Biochemist: The target is a carrier domain-containing protein from Paenibacillus: MNKFELVQSIISKIMNVPVEKVTLESVKSDFEHWDSLNQLNLVMELEAIFNVSIPIDEIANIDSVESILHILNSIHN

The starting nanobody, numbered sequentially along its chain, is: QLQLVESGGGLVQAGGSMRLSCAASRNIGKYILGWHRQAPGKQRELVAKIASNGTRYADSVKGRFTISRDNTKNTVYLQMNSLKVEDTAVYYCAAYDFDDDETYWGQGTQVTVSS

Here is the predicted structure of the unmutated complex.
């Protein structure tokens, strides 16, 4: 399973939407339930699934599928 | 806005211990808080962070450093044990505020580990 598919599954679970509604073009404003609590849950789930530690100043940059993938690619590489 | 003030840095011998404190200007219960550091000639890196559901550490400090917080004092701590010369850096407190979608930084505190 590639990074996009894992991110897709995580957002689907946390935002409670069908997985097919999460695309490479998806942004925070596309999801009604992407609020402050679920931002926290998203960060924690990304860290658990990818076994990474996201820098505190990158958390605000988590606002789209593309931004998540960029952050994940920059950690450990 | 949230203000963060670090204290506790200084000079310590290798193998020694030091505790950093970061005092916040308001209630810290809803933030992700933690510590980054920047060594001379290197990029700033995450050291440790703490949120309501857990802590995470950089691999280079696991088992030696412990992050904790005291919500009644609005303070986050970094206990640093078994210090190495490589831990020499400016240590910055940082917090992410979910309501503002903003990151706040302290001024930094110097930690110098001598051999």
């Amino acid at each position: 399973m590639n990074k996009f598919e894992l991110v897709q599954s995580i957002i689907s679970k946390i935002m409670n939407v069908p997985v097919e509604k999460v695309t490479l073009e998806s942004v925070k404003s596309d999801f009604e339930h992407w609020d402050s609590l679920n931002q926290l849950n998203l960060v924690m789930e990304l860290e658990a699934i990818f076994n990474v530690s996201i820098p505190i100043d990158e958390i605000a940059n988590i606002d789209s599928v593309e931004s998540i993938l960029h952050i994940l690619n920059s950690i450990h590489n | 806005q949230l203000q963060l003030v670090e204290s506790g840095g200084g000079l310590v011998q290798a193998g020694g211990s030091m505790r950093l404190s970061c005092a916040a200007s308001r209630n810290i219960g809803k933030y992700i808080l933690g510590w980054h550091r920047q060594a001379p000639g290197k990029q700033r890196e995450l050291v440790a962070k703490i949120a309501s559901n857990g802590t995470r550490y950089a691999d280079s400090v696991k088992g030696r450093f412990t992050i904790s917080r005291d919500n009644t004092k609005n303070t986050v701590y970094l206990q640093m044990n078994s210090l190495k010369v490589e831990d020499t850096a400016v240590y910055y407190c940082a917090a992410y505020d979910f309501d503002d979608d903003e990151t706040y930084w302290g001024q930094g505190t110097q930690v110098t580990v001598s051999s």

Structural biologist: Every structure and outcome here is computed, and none is measured.

Biochemist: Binder Asp101, in CDR3, rests against target Ala60. Does Asp101→Tyr send binding up, down, or nowhere?

Structural biologist: Down, by prediction. The variant has no reliable docked position, so contacts can't explain why.

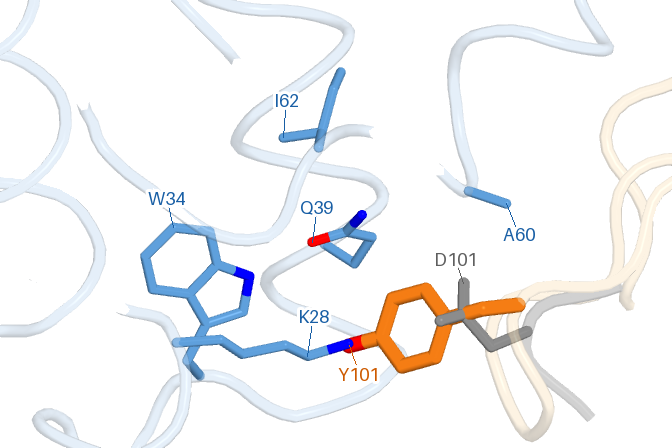
Asp101→Tyr overlaid on the parent's pose, with the old side chain gray, the new one orange, and target residues including Lys28 and Ala60 blue. In every panel, a dashed line is a polar contact in that particular model; only those that persist from model to model count as bonds in the text.

Biochemist: Tyr96 in CDR3 lies against target Ile59 and Ala60. Is Tyr96→Ile an upgrade?

Structural biologist: No, a predicted downgrade. The binder's placement becomes uncertain; perhaps isoleucine can't cover that nonpolar patch as a ring does.

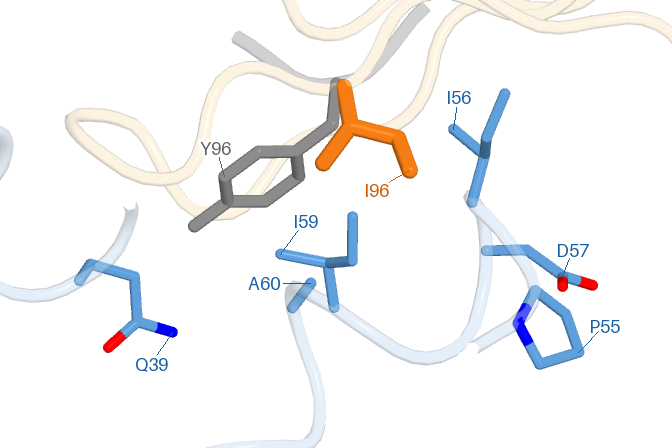
Tyr96→Ile overlaid near target Ile56, Ile59 and Ala60.

Biochemist: Asp99 in CDR3 only grazes target Ser36. How does Asp99→Leu stack up against the parent?

Structural biologist: Behind it on predicted binding, with no dependable arrangement of the complex. So slight an original contact doesn't explain the loss.

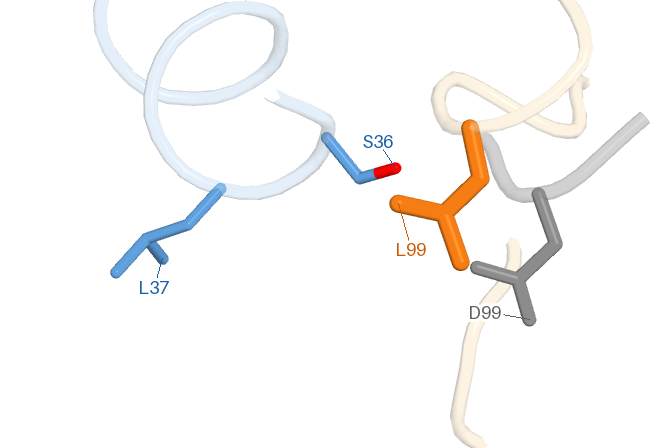
Asp99→Leu overlaid near target Ser36 and Leu37.

Biochemist: Phe98 in CDR3 touches target Ser36, Gln39 and Leu40, and its backbone hydrogen-bonds to that serine. Does Phe98→Ser leave binding unchanged?

Structural biologist: No, predicted binding falls, and the docking is uncertain. A polar serine may be a poor neighbor for target Leu40.

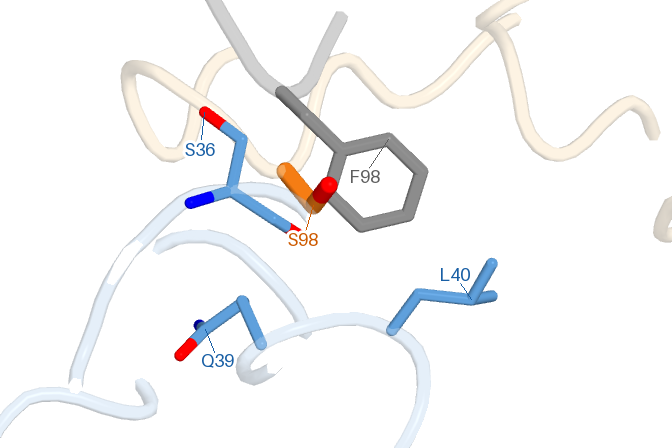
Phe98→Ser overlaid near target Ser36, Gln39 and Leu40.

Biochemist: Asn53 in CDR2 sits against target Met44. What does Asn53→Trp do?

Structural biologist: It greatly enhances predicted binding, and this variant becomes the parent. Tryptophan spans target Leu40, Val43 and Met44, and binder Arg56 now presses against target Val52. Covering that hydrophobic helix face probably outweighs two losses: binder Ile32's contact with target Leu40, and binder Phe98's backbone hydrogen bond.

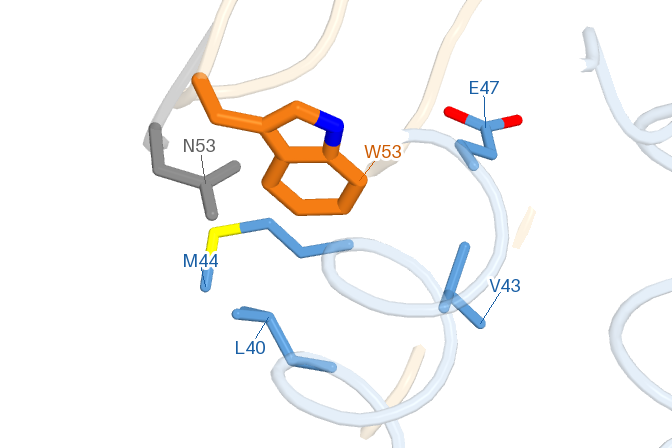
Asn53→Trp beside target Leu40, Val43 and Met44.

Biochemist: Ala94 in CDR3 touches target Ile56. What's the verdict on Ala94→Val?

Structural biologist: Favorable: stronger predicted binding, so valine is carried forward. It meets the same isoleucine, perhaps filling the space more snugly. Binder His36 gains contact with target Asp57, and binder Phe98 with target Val43. Meanwhile, binder Arg44 loses its salt bridge to target Asp57, and binder Asp101 its contact with target Ala60.

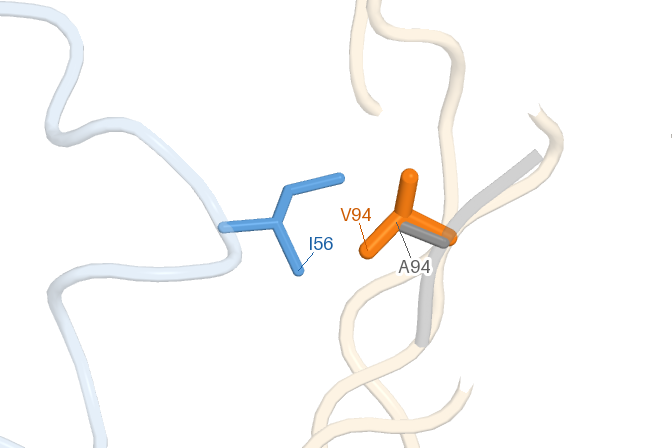
Ala94→Val beside target Ile56.

Biochemist: Back to binder Asp99, which brushes target Ser36. With Asp99→Tyr, is binding up, down, or flat?

Structural biologist: Sharply down in the prediction. Tyrosine finds no steady partner, and binder His36, Leu46 and Trp53 lose contact with target Asp57, Ile56 and Val43, respectively. Since leucine also does worse, aspartate may support the loop's shape or suit a solvent-facing position.

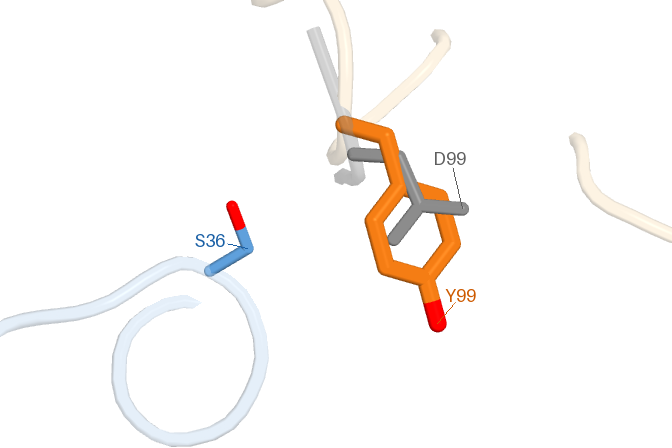
Asp99→Tyr with target Ser36.

Biochemist: Gly34 in CDR1 just reaches target Ile56. Is Gly34→Ala an upgrade?

Structural biologist: No, a large predicted downgrade, with no trustworthy placement. There may be no room for a methyl group, or the backbone may need glycine's flexibility.

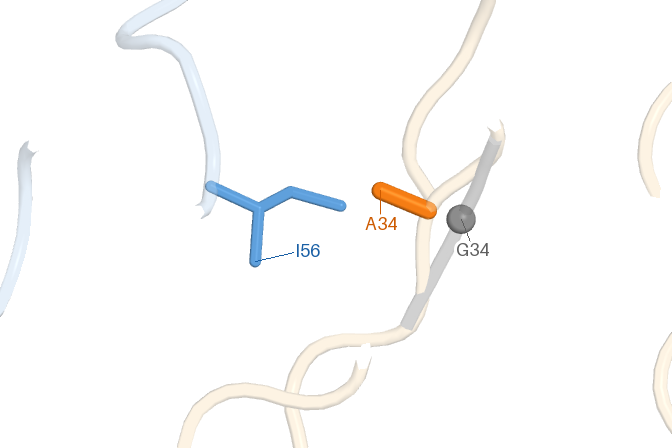
Gly34→Ala overlaid near target Ile56.

Biochemist: Arg56 in CDR2 lies along target Glu47, Val52 and Ser53, hydrogen-bonding to the backbones of the first two and forming a salt bridge with the glutamate. How does Arg56→Tyr compare with the parent?

Structural biologist: Far behind on predicted binding, and the complex has no clear geometry. Tyrosine lacks the positive charge and presumably can't reproduce those hydrogen bonds.

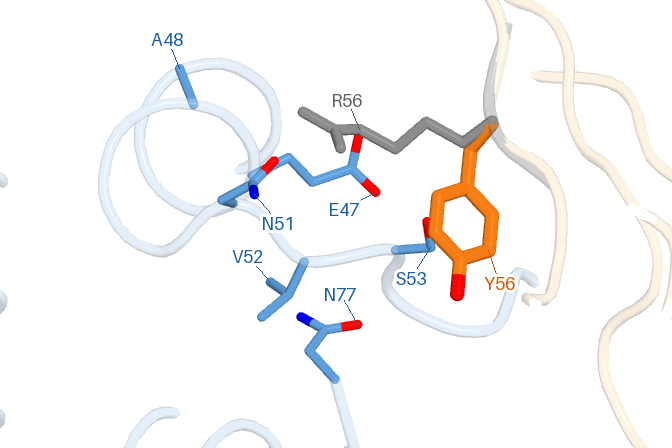
Arg56→Tyr overlaid near target Glu47, Val52 and Ser53.

Biochemist: Binder Phe98 now contacts target Gln39, Leu40 and Val43. Does Phe98→Ala leave binding unchanged?

Structural biologist: No, predicted binding rises, making this the new parent. Alanine touches target Ser36 and Leu40. Binder Ile32 trades target Ile56 for Leu40, binder Tyr96 also reaches that leucine, and binder Asp101 forms a salt bridge with target Lys28. Removing the ring may let its neighbors settle closer. Serine is small too, but it is polar and appears in a different parent, so size alone may not decide this.

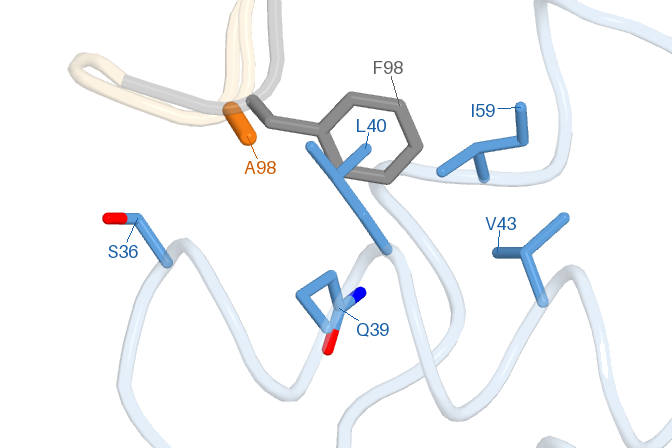
Phe98→Ala among target Ser36, Gln39, Leu40 and Val43.

Biochemist: Binder Arg56 still engages target Glu47, Val52 and Ser53. What's the verdict on Arg56→Phe?

Structural biologist: Unfavorable: much weaker predicted binding. Phenylalanine makes no lasting target contact, and binder Leu46 loses target Ser53. With both aromatic replacements faring badly, arginine's charge and hydrogen bonds probably matter more than its bulk.

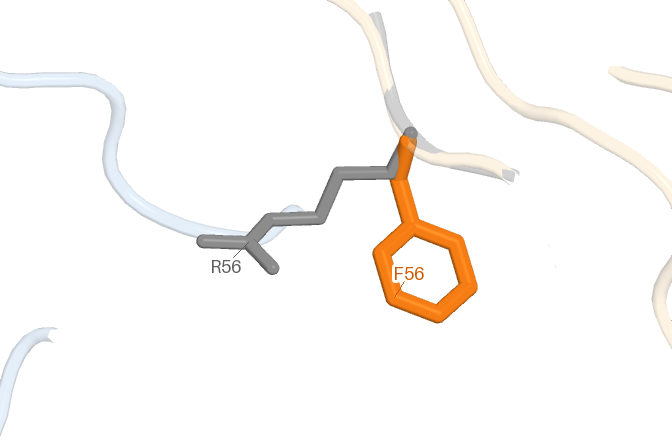
Arg56→Phe, with the parent overlaid on the variant's pose.

Biochemist: Binder Tyr96 now covers target Leu40, Ile59 and Ala60. Up, down, or flat for Tyr96→Phe?

Structural biologist: Predicted binding is down. Phenylalanine touches the same residues, so the contacts don't explain it. Together with the isoleucine variant, this suggests that tyrosine's hydroxyl contributes something.

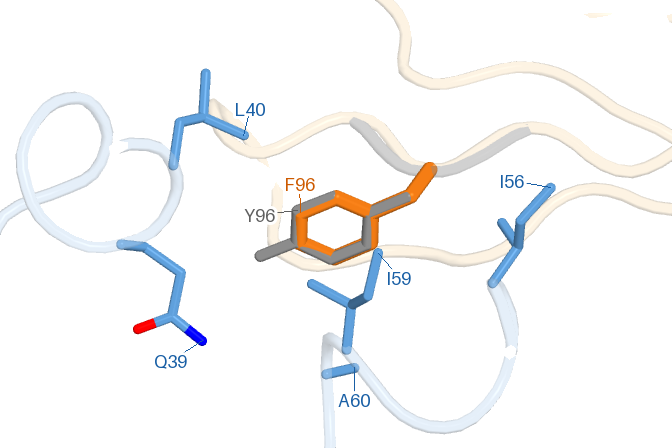
Tyr96→Phe beside target Leu40, Ile59 and Ala60.

Biochemist: Lys49 in CDR2 forms a salt bridge with target Glu47, hydrogen-bonds to the backbone of target Ile54 and touches target Ile56. Is Lys49→His an upgrade?

Structural biologist: No, a predicted downgrade. Histidine hydrogen-bonds to target Glu47 and still touches target Ile56, but the salt bridge and backbone bond disappear. Being shorter and mostly neutral, it probably can't serve both polar partners.

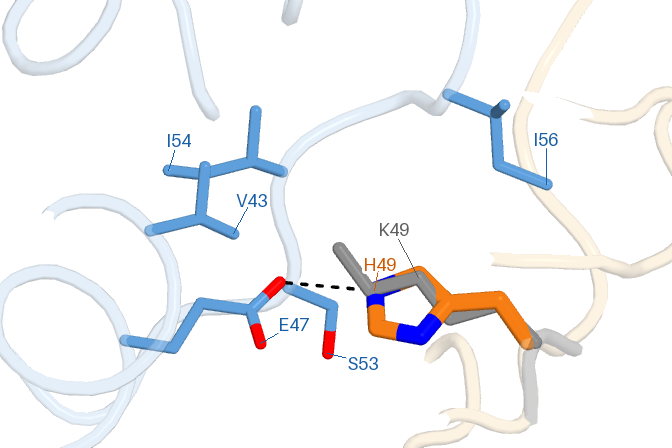
Lys49→His beside target Glu47, Ile54 and Ile56.

Biochemist: Binder Val94 leans on target Ile56. How does the reverse mutation, Val94→Ala, stack up against the parent?

Structural biologist: Roughly level in predicted binding, so valine stays. Alanine keeps that contact, though binder His36 loses target Asp57. Valine's earlier advantage may depend on context, since the binder now carries Ala98.

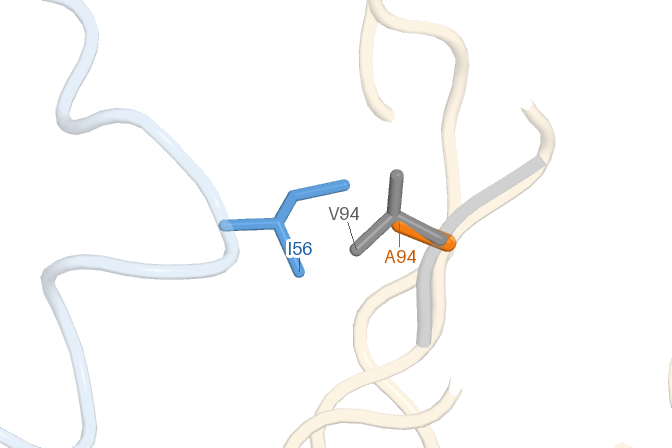
Val94→Ala beside target Ile56.

Biochemist: Binder Asp101 pairs with target Lys28 and touches target Ala60. Does Asp101→Trp leave binding unchanged?

Structural biologist: No, predicted binding drops. Tryptophan reaches target Lys28, Asp35, Ser36 and Gln39, but gives up the salt bridge. Tyrosine also does worse, in a parent lacking that bridge, so aspartate's small size or polarity may count alongside the charge pairing.

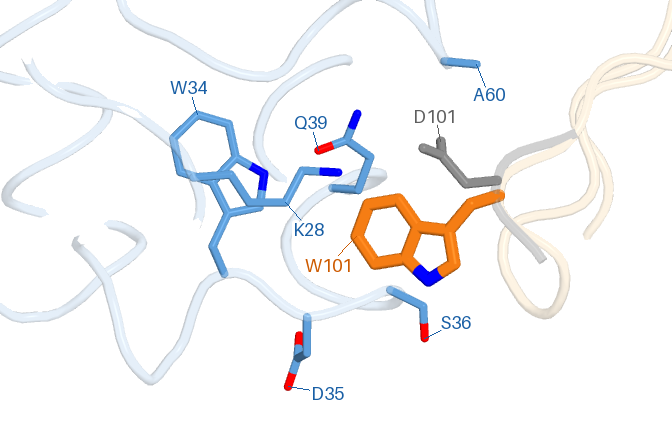
Asp101→Trp among target Lys28, Asp35, Ser36 and Gln39.

Biochemist: Leu33 in CDR1 has only a glancing contact with target Ile56. What does Leu33→Ile do?

Structural biologist: It leaves predicted binding about the same, and the parent keeps leucine. Isoleucine's contact is just as marginal, which probably explains why this conservative mutation matters so little.

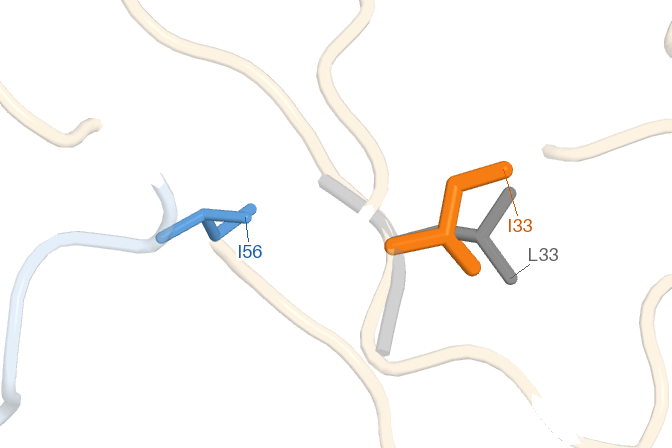
Leu33→Ile near target Ile56.

Biochemist: Which design ranks highest overall?

Structural biologist: The one combining Asn53→Trp, Ala94→Val and Phe98→Ala. It has a confidently modelled interface and is predicted to bind far better than the start.

Its sequence is: QLQLVESGGGLVQAGGSMRLSCAASRNIGKYILGWHRQAPGKQRELVAKIASWGTRYADSVKGRFTISRDNTKNTVYLQMNSLKVEDTAVYYCVAYDADDDETYWGQGTQVTVSS

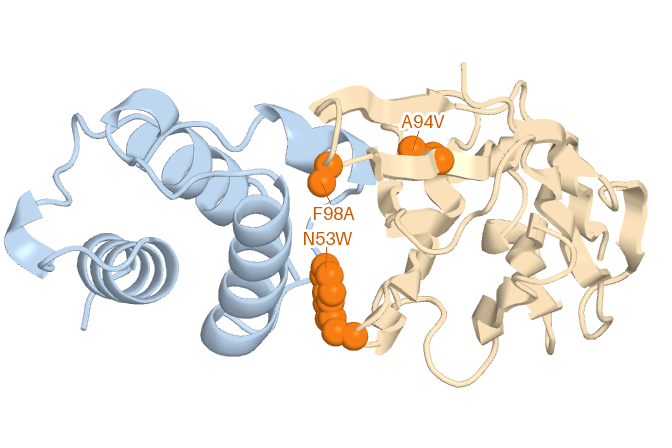
The final complex, with the target pale blue, the binder pale orange, and binder Trp53, Val94 and Ala98 as orange spheres.

Biochemist: So what does this target want from a binder?

Structural biologist: The predictions favor well-fitted cover for its hydrophobic surface. That means a broad tryptophan at binder position 53 over target Leu40, Val43 and Met44, and tyrosine at binder 96 over target Leu40, Ile59 and Ala60. In that setting, small nonpolar side chains suit the nearby binder positions: alanine at 98, and valine or alanine at 94.

They also favor long, positive side chains at binder Lys49 and Arg56, which pair with target Glu47 and hydrogen-bond to the target's backbone, and aspartate at binder 101 opposite target Lys28. In the final model, framework His36, Arg44, Leu46 and Trp105 support the target stretch from Ser53 to Asp57, although no variant tests them.

On the binder, the predictions argue against aromatic rings at 56 and 101, histidine at 49, serine at 98, and isoleucine or phenylalanine at 96. They also favor keeping Gly34 and Asp99, which hardly touch the target yet tolerate none of the replacements tried.